Client: Which surface does this nanobody cover? The target is a self-protective colicin-like immunity protein from Bacteroidales.

Target: MSAEIDPIGYDEDDAVKYIQNYLPQELKGKFSNDEINYIIDIIYEFYEDKGLLDESSSDDEVIDIDEDELTAFVLKNTKKDKLKDFTADEITFIIQGELAYCESIDIFE

Starting nanobody: QLQLVESGGGLVQAGGSMRLSCAASRNIGNDLMGWHRQAPGKQRELVAKIKGEDTSYADSVKGRFTISRDNTKNTVYLQMNSLKVEDTAVYYCAALDFYVMRVYWGQGTQVTVSS

Folding the sequences together gives this model.
């Protein structure tokens, strides 16, 4: 399901680069690209759990994402996985960067 | 502070050709860039986009328009062939700037196709 590649637009390397630049100064350089990708993967697990990645003729439906719910989901998964300690604030900034990247590429749809 | 400057617009007869240029104020690399247009009384619509060597076109211009990039000049082009009166619009260049995390637009260039 999530393996379907977007045409021109979303690019995983671009998303990571965008997020790294989005982070506030105090977080610059704190996360490797692999660590950012890890958070992105969890974000897309959340989307999949909510049925937001289903292919259908209703792709133009408005999707309402609760950012607090998403942040809590990501935080829970990072604590379970124990790959790196992320604070809720750090996760919030990374999520906001991913959402901002997606909004920016939507202009080219 | 990415600046995009469009040029090449003007008046052309139907069936004619015209090339638009979009010069960026700095290196654009393989960034996502595109051309949009807005006809009077209509919403702005995507015409073509380019990322690296990949291109995509609106159905209404496929086979007639070609987007290309010259990274040595930091410039994106829109070659428009077999122009129709319906192609009359203001054409805007857009770029996603990863250094400041924003989409930038040019000021637009008028293309008028007369019959």
């Amino acid at each position: 399901m999530s393996a379907e590649i977007d045409p021109i637009g979303y690019d995983e390397d671009d998303a990571v680069k965008y997020i790294q630049n989005y982070l506030p100064q105090e977080l610059k350089g704190k996360f490797s690209n692999d660590e950012i990708n890890y958070i992105i993967d969890i974000i897309y697990e959340f989307y999949e759990d909510k049925g937001l990645l289903d292919e259908s003729s209703s792709d133009d439906e408005v999707i309402d994402i609760d950012e607090d719910e998403l942040t809590a989901f990501v935080l829970k998964n990072t604590k379970k996985d124990k790959l790196k300690d992320f604070t809720a604030d750090e996760i919030t900034f990374i999520i906001q960067g991913e959402l901002a990247y997606c909004e920016s590429i939507d202009i080219f749809e | 502070q990415l600046q995009l400057v469009e040029s090449g617009g003007g008046l052309v007869q139907a069936g004619g050709s015209m090339r638009l240029s979009c010069a960026a104020s700095r290196n654009i690399g393989n960034d996502l860039m595109g051309w949009h247009r807005q006809a009077p009384g209509k919403q702005r619509e995507l015409v073509a986009k380019i990322k690296g060597e990949d291109t995509s076109y609106a159905d209404s211009v496929k086979g007639r328009f070609t987007i290309s990039r010259d990274n040595t000049k930091n410039t994106v082009y829109l070659q428009m062939n077999s122009l129709k009166v319906e192609d009359t619009a203001v054409y805007y260049c857009a770029a996603l700037d990863f250094y400041v995390m924003r989409v930038y637009w040019g000021q637009g260039t008028q293309v008028t196709v007369s019959s």

Consultant: It covers helical surface around target D14, Y18, S104 and F108, plus the loop residues I8 and E109. All structures and binding outcomes here are predictions, with no measurements behind them. Numbering is sequential along each chain, not by an antibody scheme.

Client: Each step is compared with the reference, the best design so far. What does K51->Y in the binder's CDR2 do?

Consultant: It is predicted to diminish binding sharply. K51 lies against target I8 and forms a salt bridge with D14, while the variant has no reliable pose. Losing the positive charge is a plausible cause.

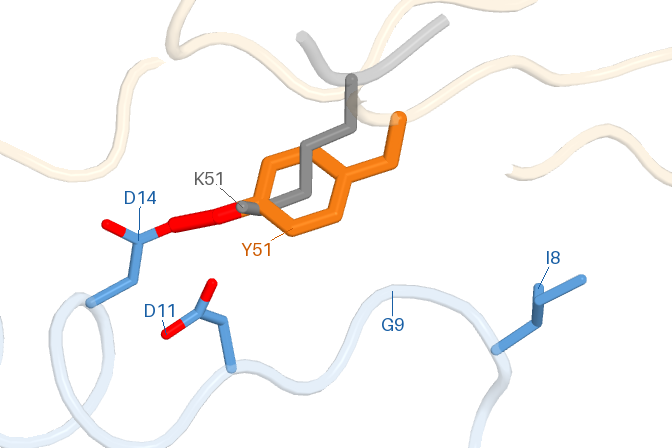
K51->Y, with the old side chain gray, the new one orange, and target I8, D11 and D14 blue. The close-ups each come from a single predicted structure, whose polar contacts are dashed; a bond that most other predictions lack is treated as absent in the text.

Client: And A94->F in CDR3?

Consultant: This swap is predicted to greatly diminish binding. A94 touches target F108, and the variant cannot be placed confidently. There is probably no room for a second ring.

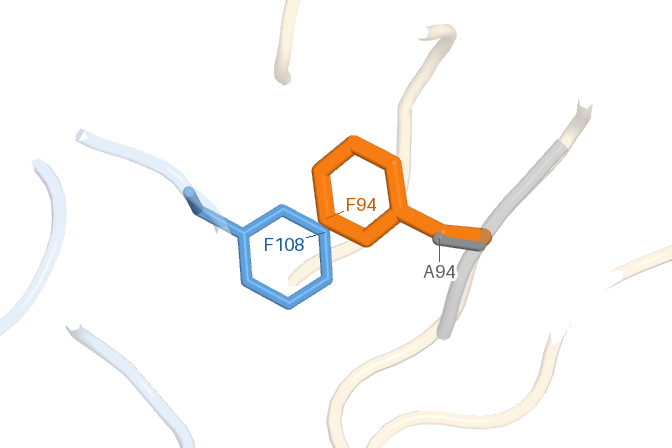
A94->F laid onto the earlier pose, beside target F108.

Client: What about L96->Y, also in CDR3?

Consultant: Predicted binding diminishes steeply. L96 rests on target S104, whereas tyrosine leaves the binding mode uncertain. Its larger, more polar side chain may fit poorly.

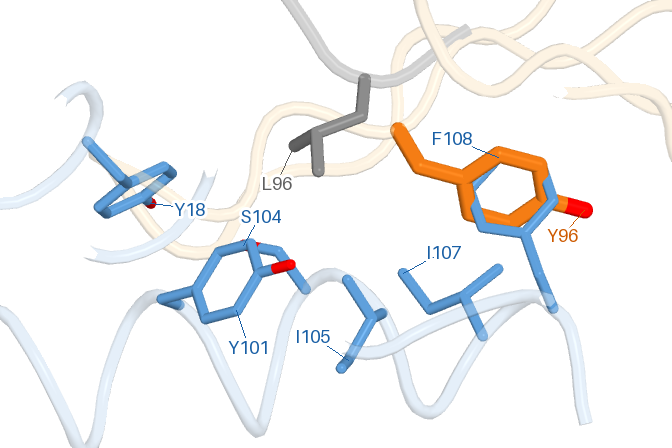
L96->Y overlaid on the earlier pose, with target Y18, Y101, S104 and F108.

Client: How does L32->K in CDR1 fare?

Consultant: It is predicted to diminish binding severely. L32 packs against target F108, and no dependable pose emerges with lysine. A charge likely suits this hydrophobic patch badly.

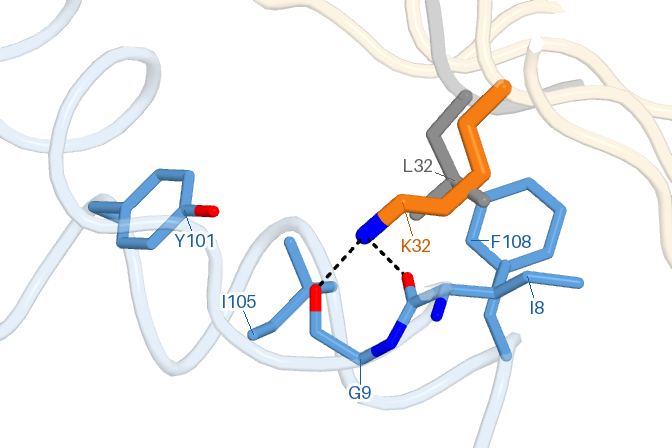
L32->K near target I8, I105 and F108.

Client: What happens with Y99->D in CDR3?

Consultant: It is predicted to boost binding and becomes the reference. Y99 only grazes target N21, and D99 has no stable contact, but binder S56 gains a hydrogen bond to target D6. The local contacts do not explain the gain.

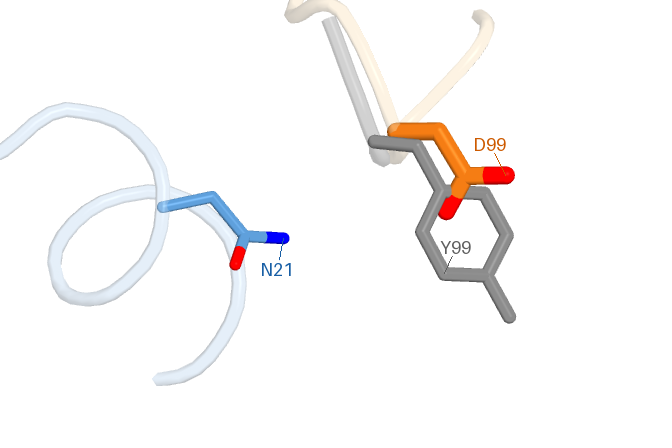
Y99->D beside target N21.

Client: And M33->I in CDR1?

Consultant: Predicted binding is essentially unchanged, so M33 stays. Either side chain merely brushes target F108. Elsewhere, binder L96 gains contact with F108, while binder K51 loses a salt bridge that the reference makes to target D11, perhaps an even trade.

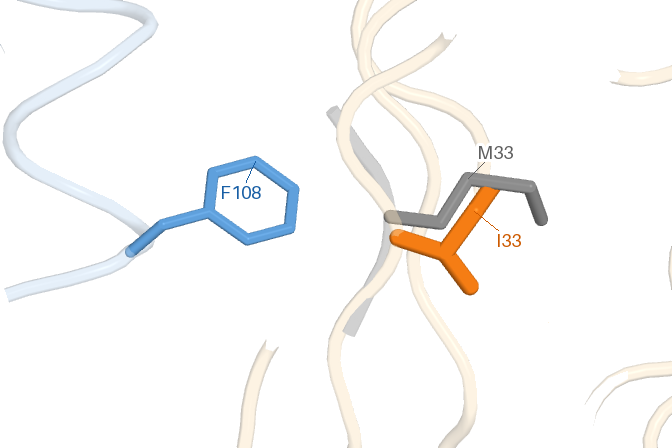
M33->I beside target F108.

Client: What does A94->W do?

Consultant: Tryptophan is predicted to diminish binding drastically. Alanine's contact with target F108 gives way to an uncertain pose. Together with phenylalanine, this suggests a space too tight for aromatic side chains.

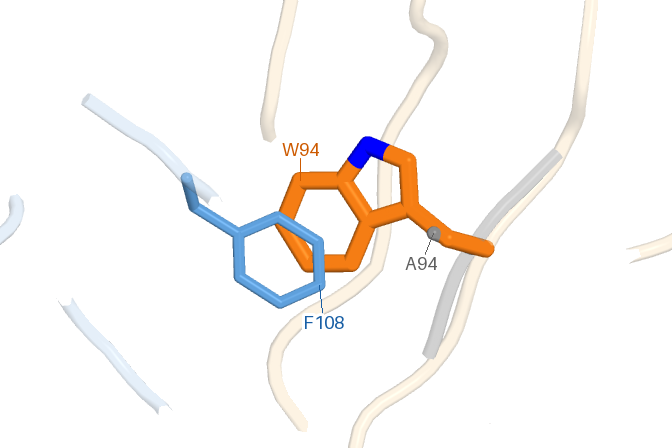
A94->W laid onto the earlier pose, next to target F108.

Client: How about D54->W in CDR2?

Consultant: Binding is predicted to diminish greatly. In the reference, D54 sits against target P7 and I8, but the variant has no convincing placement. A bulky ring may crowd that loop.

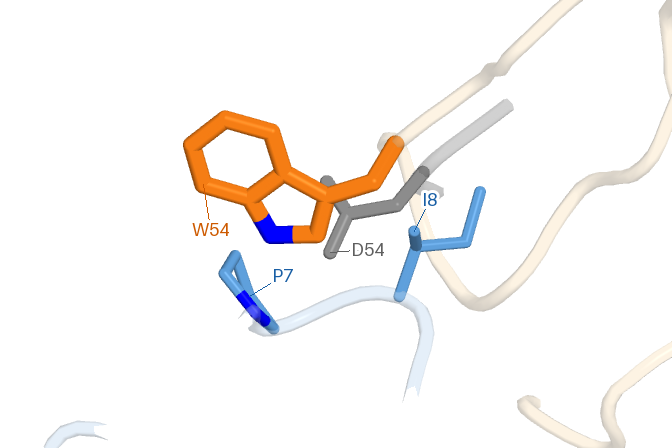
D54->W with target P7 and I8.

Client: And R102->G in CDR3?

Consultant: This step is predicted to boost binding, and it joins D99 in the reference. R102 has no lasting target contact, whereas the G102 backbone hydrogen bonds to target Y18. Binder M101 gives up its own backbone bond to Y18, and binder L96 leaves target S104. Glycine's flexibility may let the loop settle differently.

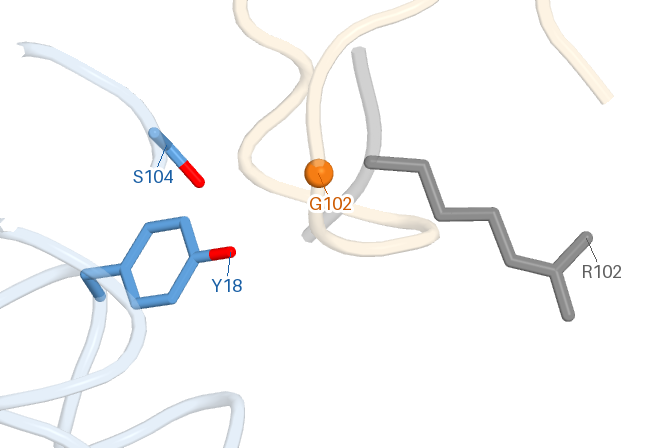
R102->G with target Y18 and S104.

Client: What comes of S56->Y in CDR2?

Consultant: Predicted binding holds level, and S56 is kept. Its hydrogen bond to target D6 is replaced by tyrosine packing against D6 and P7, apparently a comparable interaction.

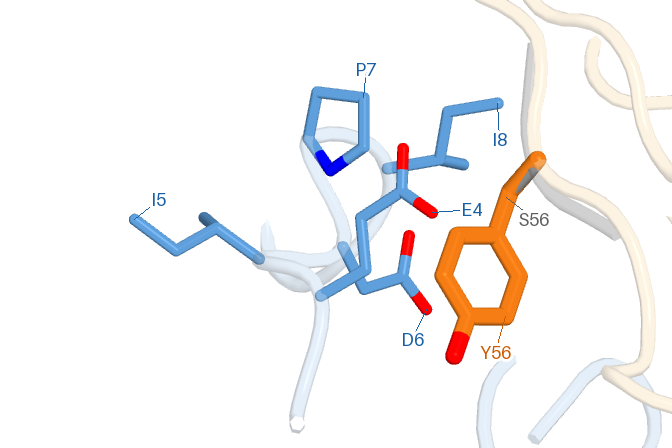
S56->Y near target D6, P7 and I8.

Client: What about L32->A?

Consultant: It is predicted to diminish binding sharply. Leucine reaches target F108, while the alanine variant lacks a trustworthy pose. Given the lysine result, the position seems to need both reach and hydrophobicity.

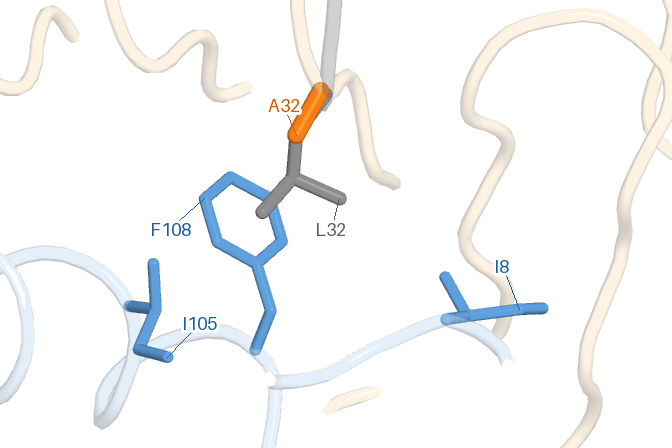
L32->A with target I8, I105 and F108.

Client: And K51->A?

Consultant: Predicted binding diminishes heavily. Alanine still touches target I8, but the salt bridges to D11 and D14 disappear, as does binder G102's bond to target Y18. As with tyrosine, the missing charge is the likeliest explanation.

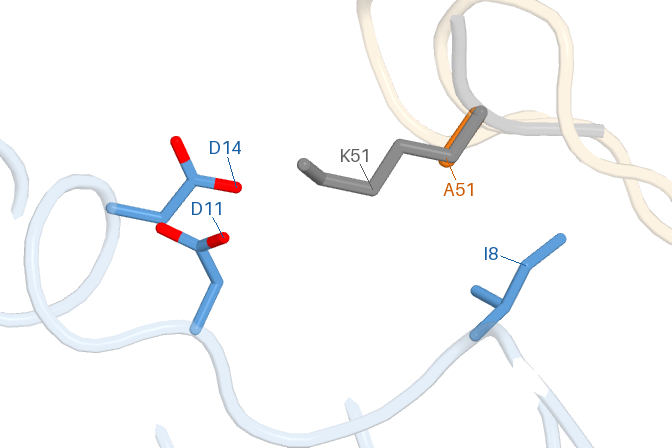
K51->A with target I8, D11 and D14.

Client: How does K49->D in CDR2 turn out?

Consultant: The swap is predicted to diminish binding severely. K49 forms a salt bridge with target D6, and both packs against I8 and F108 and hydrogen bonds to their backbones. The variant has no reliable pose. Aspartate cannot donate those bonds and would probably repel D6.

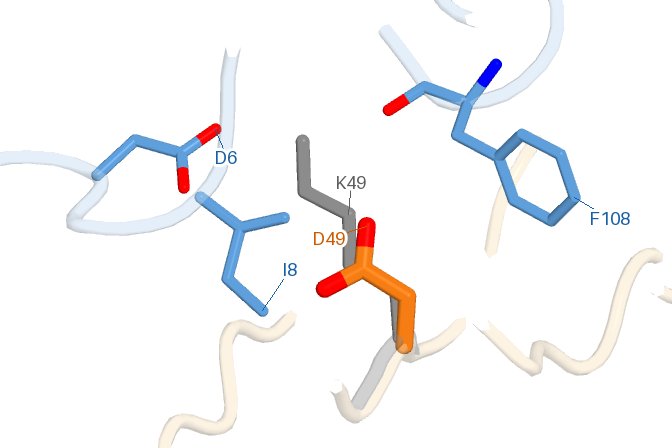
K49->D overlaid on the earlier pose, with target D6, I8 and F108.

Client: What does D54->F do?

Consultant: It is predicted to greatly diminish binding. Aspartate's fit against target P7 and I8 gives way to an unresolved placement. Both aromatic swaps add bulk and remove charge, so either change could be responsible.

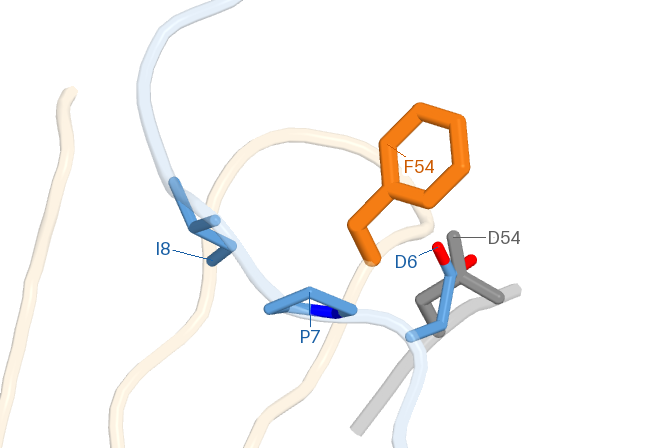
D54->F near target D6, P7 and I8.

Client: And L96->H?

Consultant: Binding is predicted to diminish steeply. L96 now rests on target Y101. Histidine instead touches target Y18, S104, I105 and F108 and hydrogen bonds to S104, while binder L32 gains target I105. However, binder K49 loses its bond to target I8, and binder K51 and D54 lose their packing on I8 and P7 respectively. A ring here may pull CDR2 out of place, outweighing the new contacts.

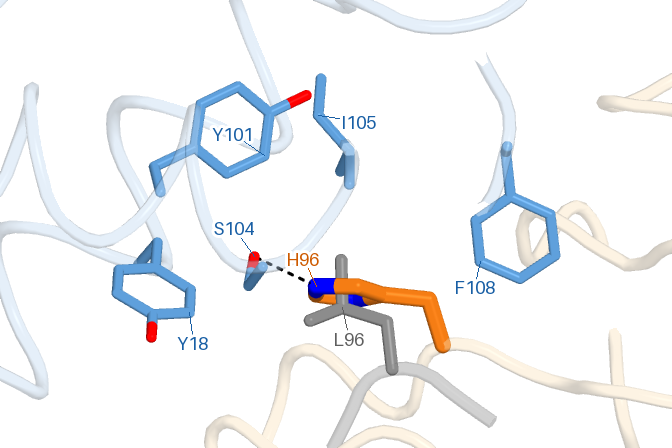
L96->H among target Y18, Y101, S104, I105 and F108.

Client: What about M101->P in CDR3?

Consultant: Proline is predicted to boost binding and enters the reference. Both residues lie against target Y18, N21 and Y22, and binder S56 loses its bond to target D6, so contacts alone do not account for the gain. Proline may stiffen the loop in a suitable shape.

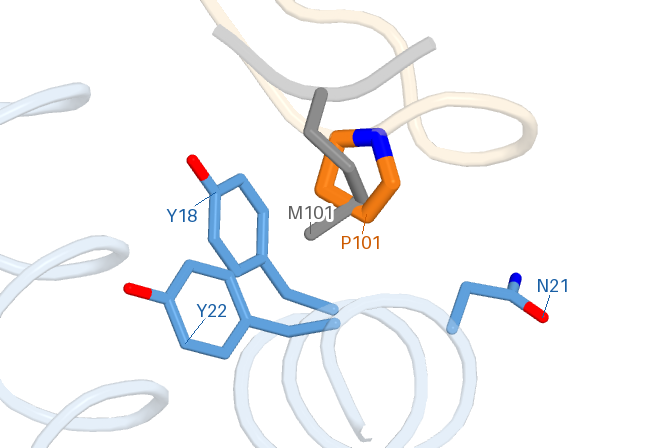
M101->P with target Y18, N21 and Y22.

Client: How does P101->A compare?

Consultant: It is predicted to diminish binding, so proline stays. Alanine keeps target Y18 and Y22 but loses N21, and the backbone bond to Y18 shifts from binder G102 to A101. Less coverage and a looser backbone could both contribute.

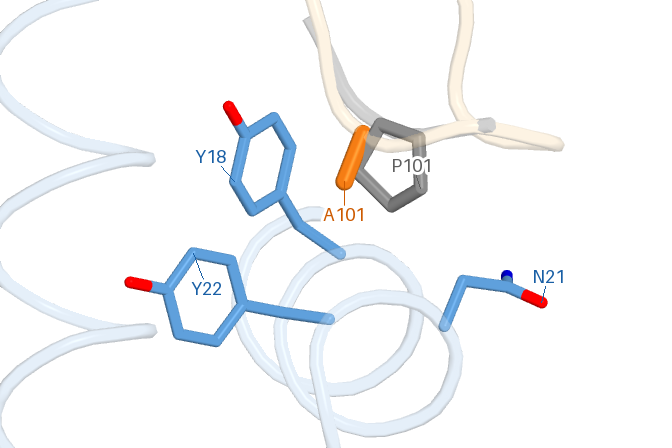
P101->A with target Y18, N21 and Y22.

Client: And G34->M in CDR1?

Consultant: Predicted binding diminishes drastically. G34 only skims target F108, and the methionine variant cannot be positioned with confidence. Glycine may matter because it leaves room for that ring.

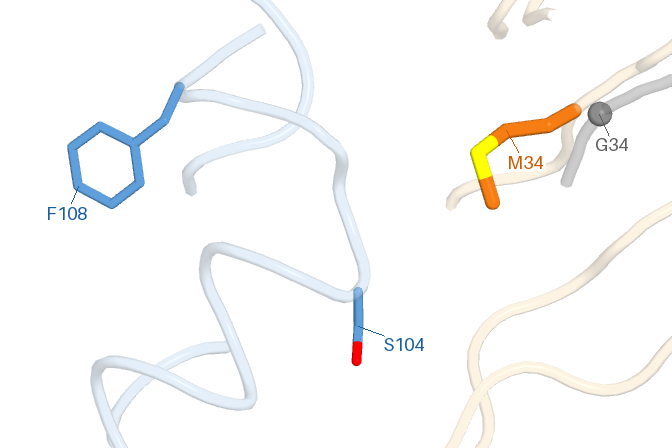
G34->M near target S104 and F108.

Client: What happens with F98->L in CDR3?

Consultant: Binding is predicted to stay about the same, and F98 remains. Leucine preserves the packing on target D14, K17 and Y18 and the backbone bond to N21, so aromaticity seems dispensable. Binder D99 gains a salt bridge with target K17, while binder G102 loses its bond to Y18.

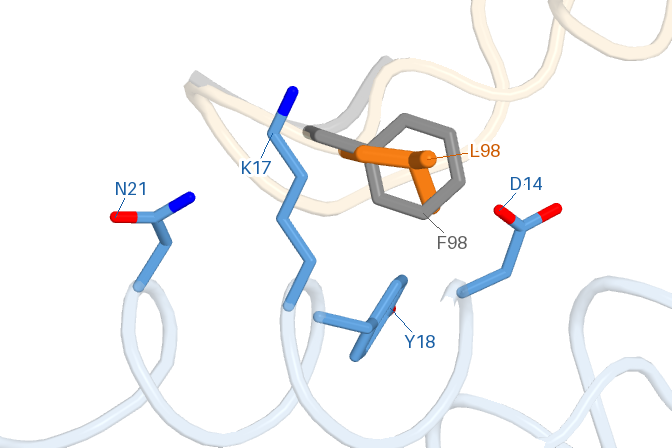
F98->L with target D14, K17, Y18 and N21.

Client: Which design is best overall?

Consultant: The one carrying Y99->D + M101->P + R102->G, which together are predicted to boost binding greatly over the start.

Final nanobody: QLQLVESGGGLVQAGGSMRLSCAASRNIGNDLMGWHRQAPGKQRELVAKIKGEDTSYADSVKGRFTISRDNTKNTVYLQMNSLKVEDTAVYYCAALDFDVPGVYWGQGTQVTVSS

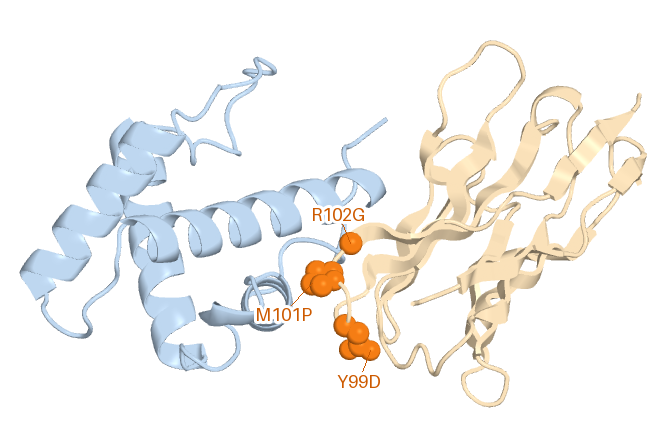
The final complex, with the target pale blue, the binder pale orange and the side chains that differ from the start as orange spheres.

Client: So what does this target want from a binder?

Consultant: The predictions favor a close-fitting, largely hydrophobic pocket around target F108. Binder L32 supplies a greasy side chain, while G34 and A94 stay small. Binder H36, L46, V103 and W105 also line the patch around target I107 and F108, though no swap tests them.

Near the acidic target residues D6, D11 and D14, they favor positive charges at binder K49 and K51, with compact D54 alongside. Against the helix bearing target Y18, they favor phenylalanine or leucine at binder position 98, proline at 101 and glycine at 102. Aspartate is preferred to tyrosine at 99, for unclear reasons.

Binder positions 33 and 56 tolerate the swaps tried. The predictions argue against removing either lysine, shortening or charging L32, filling the space at G34, or putting aromatic rings at 54, 94 or 96.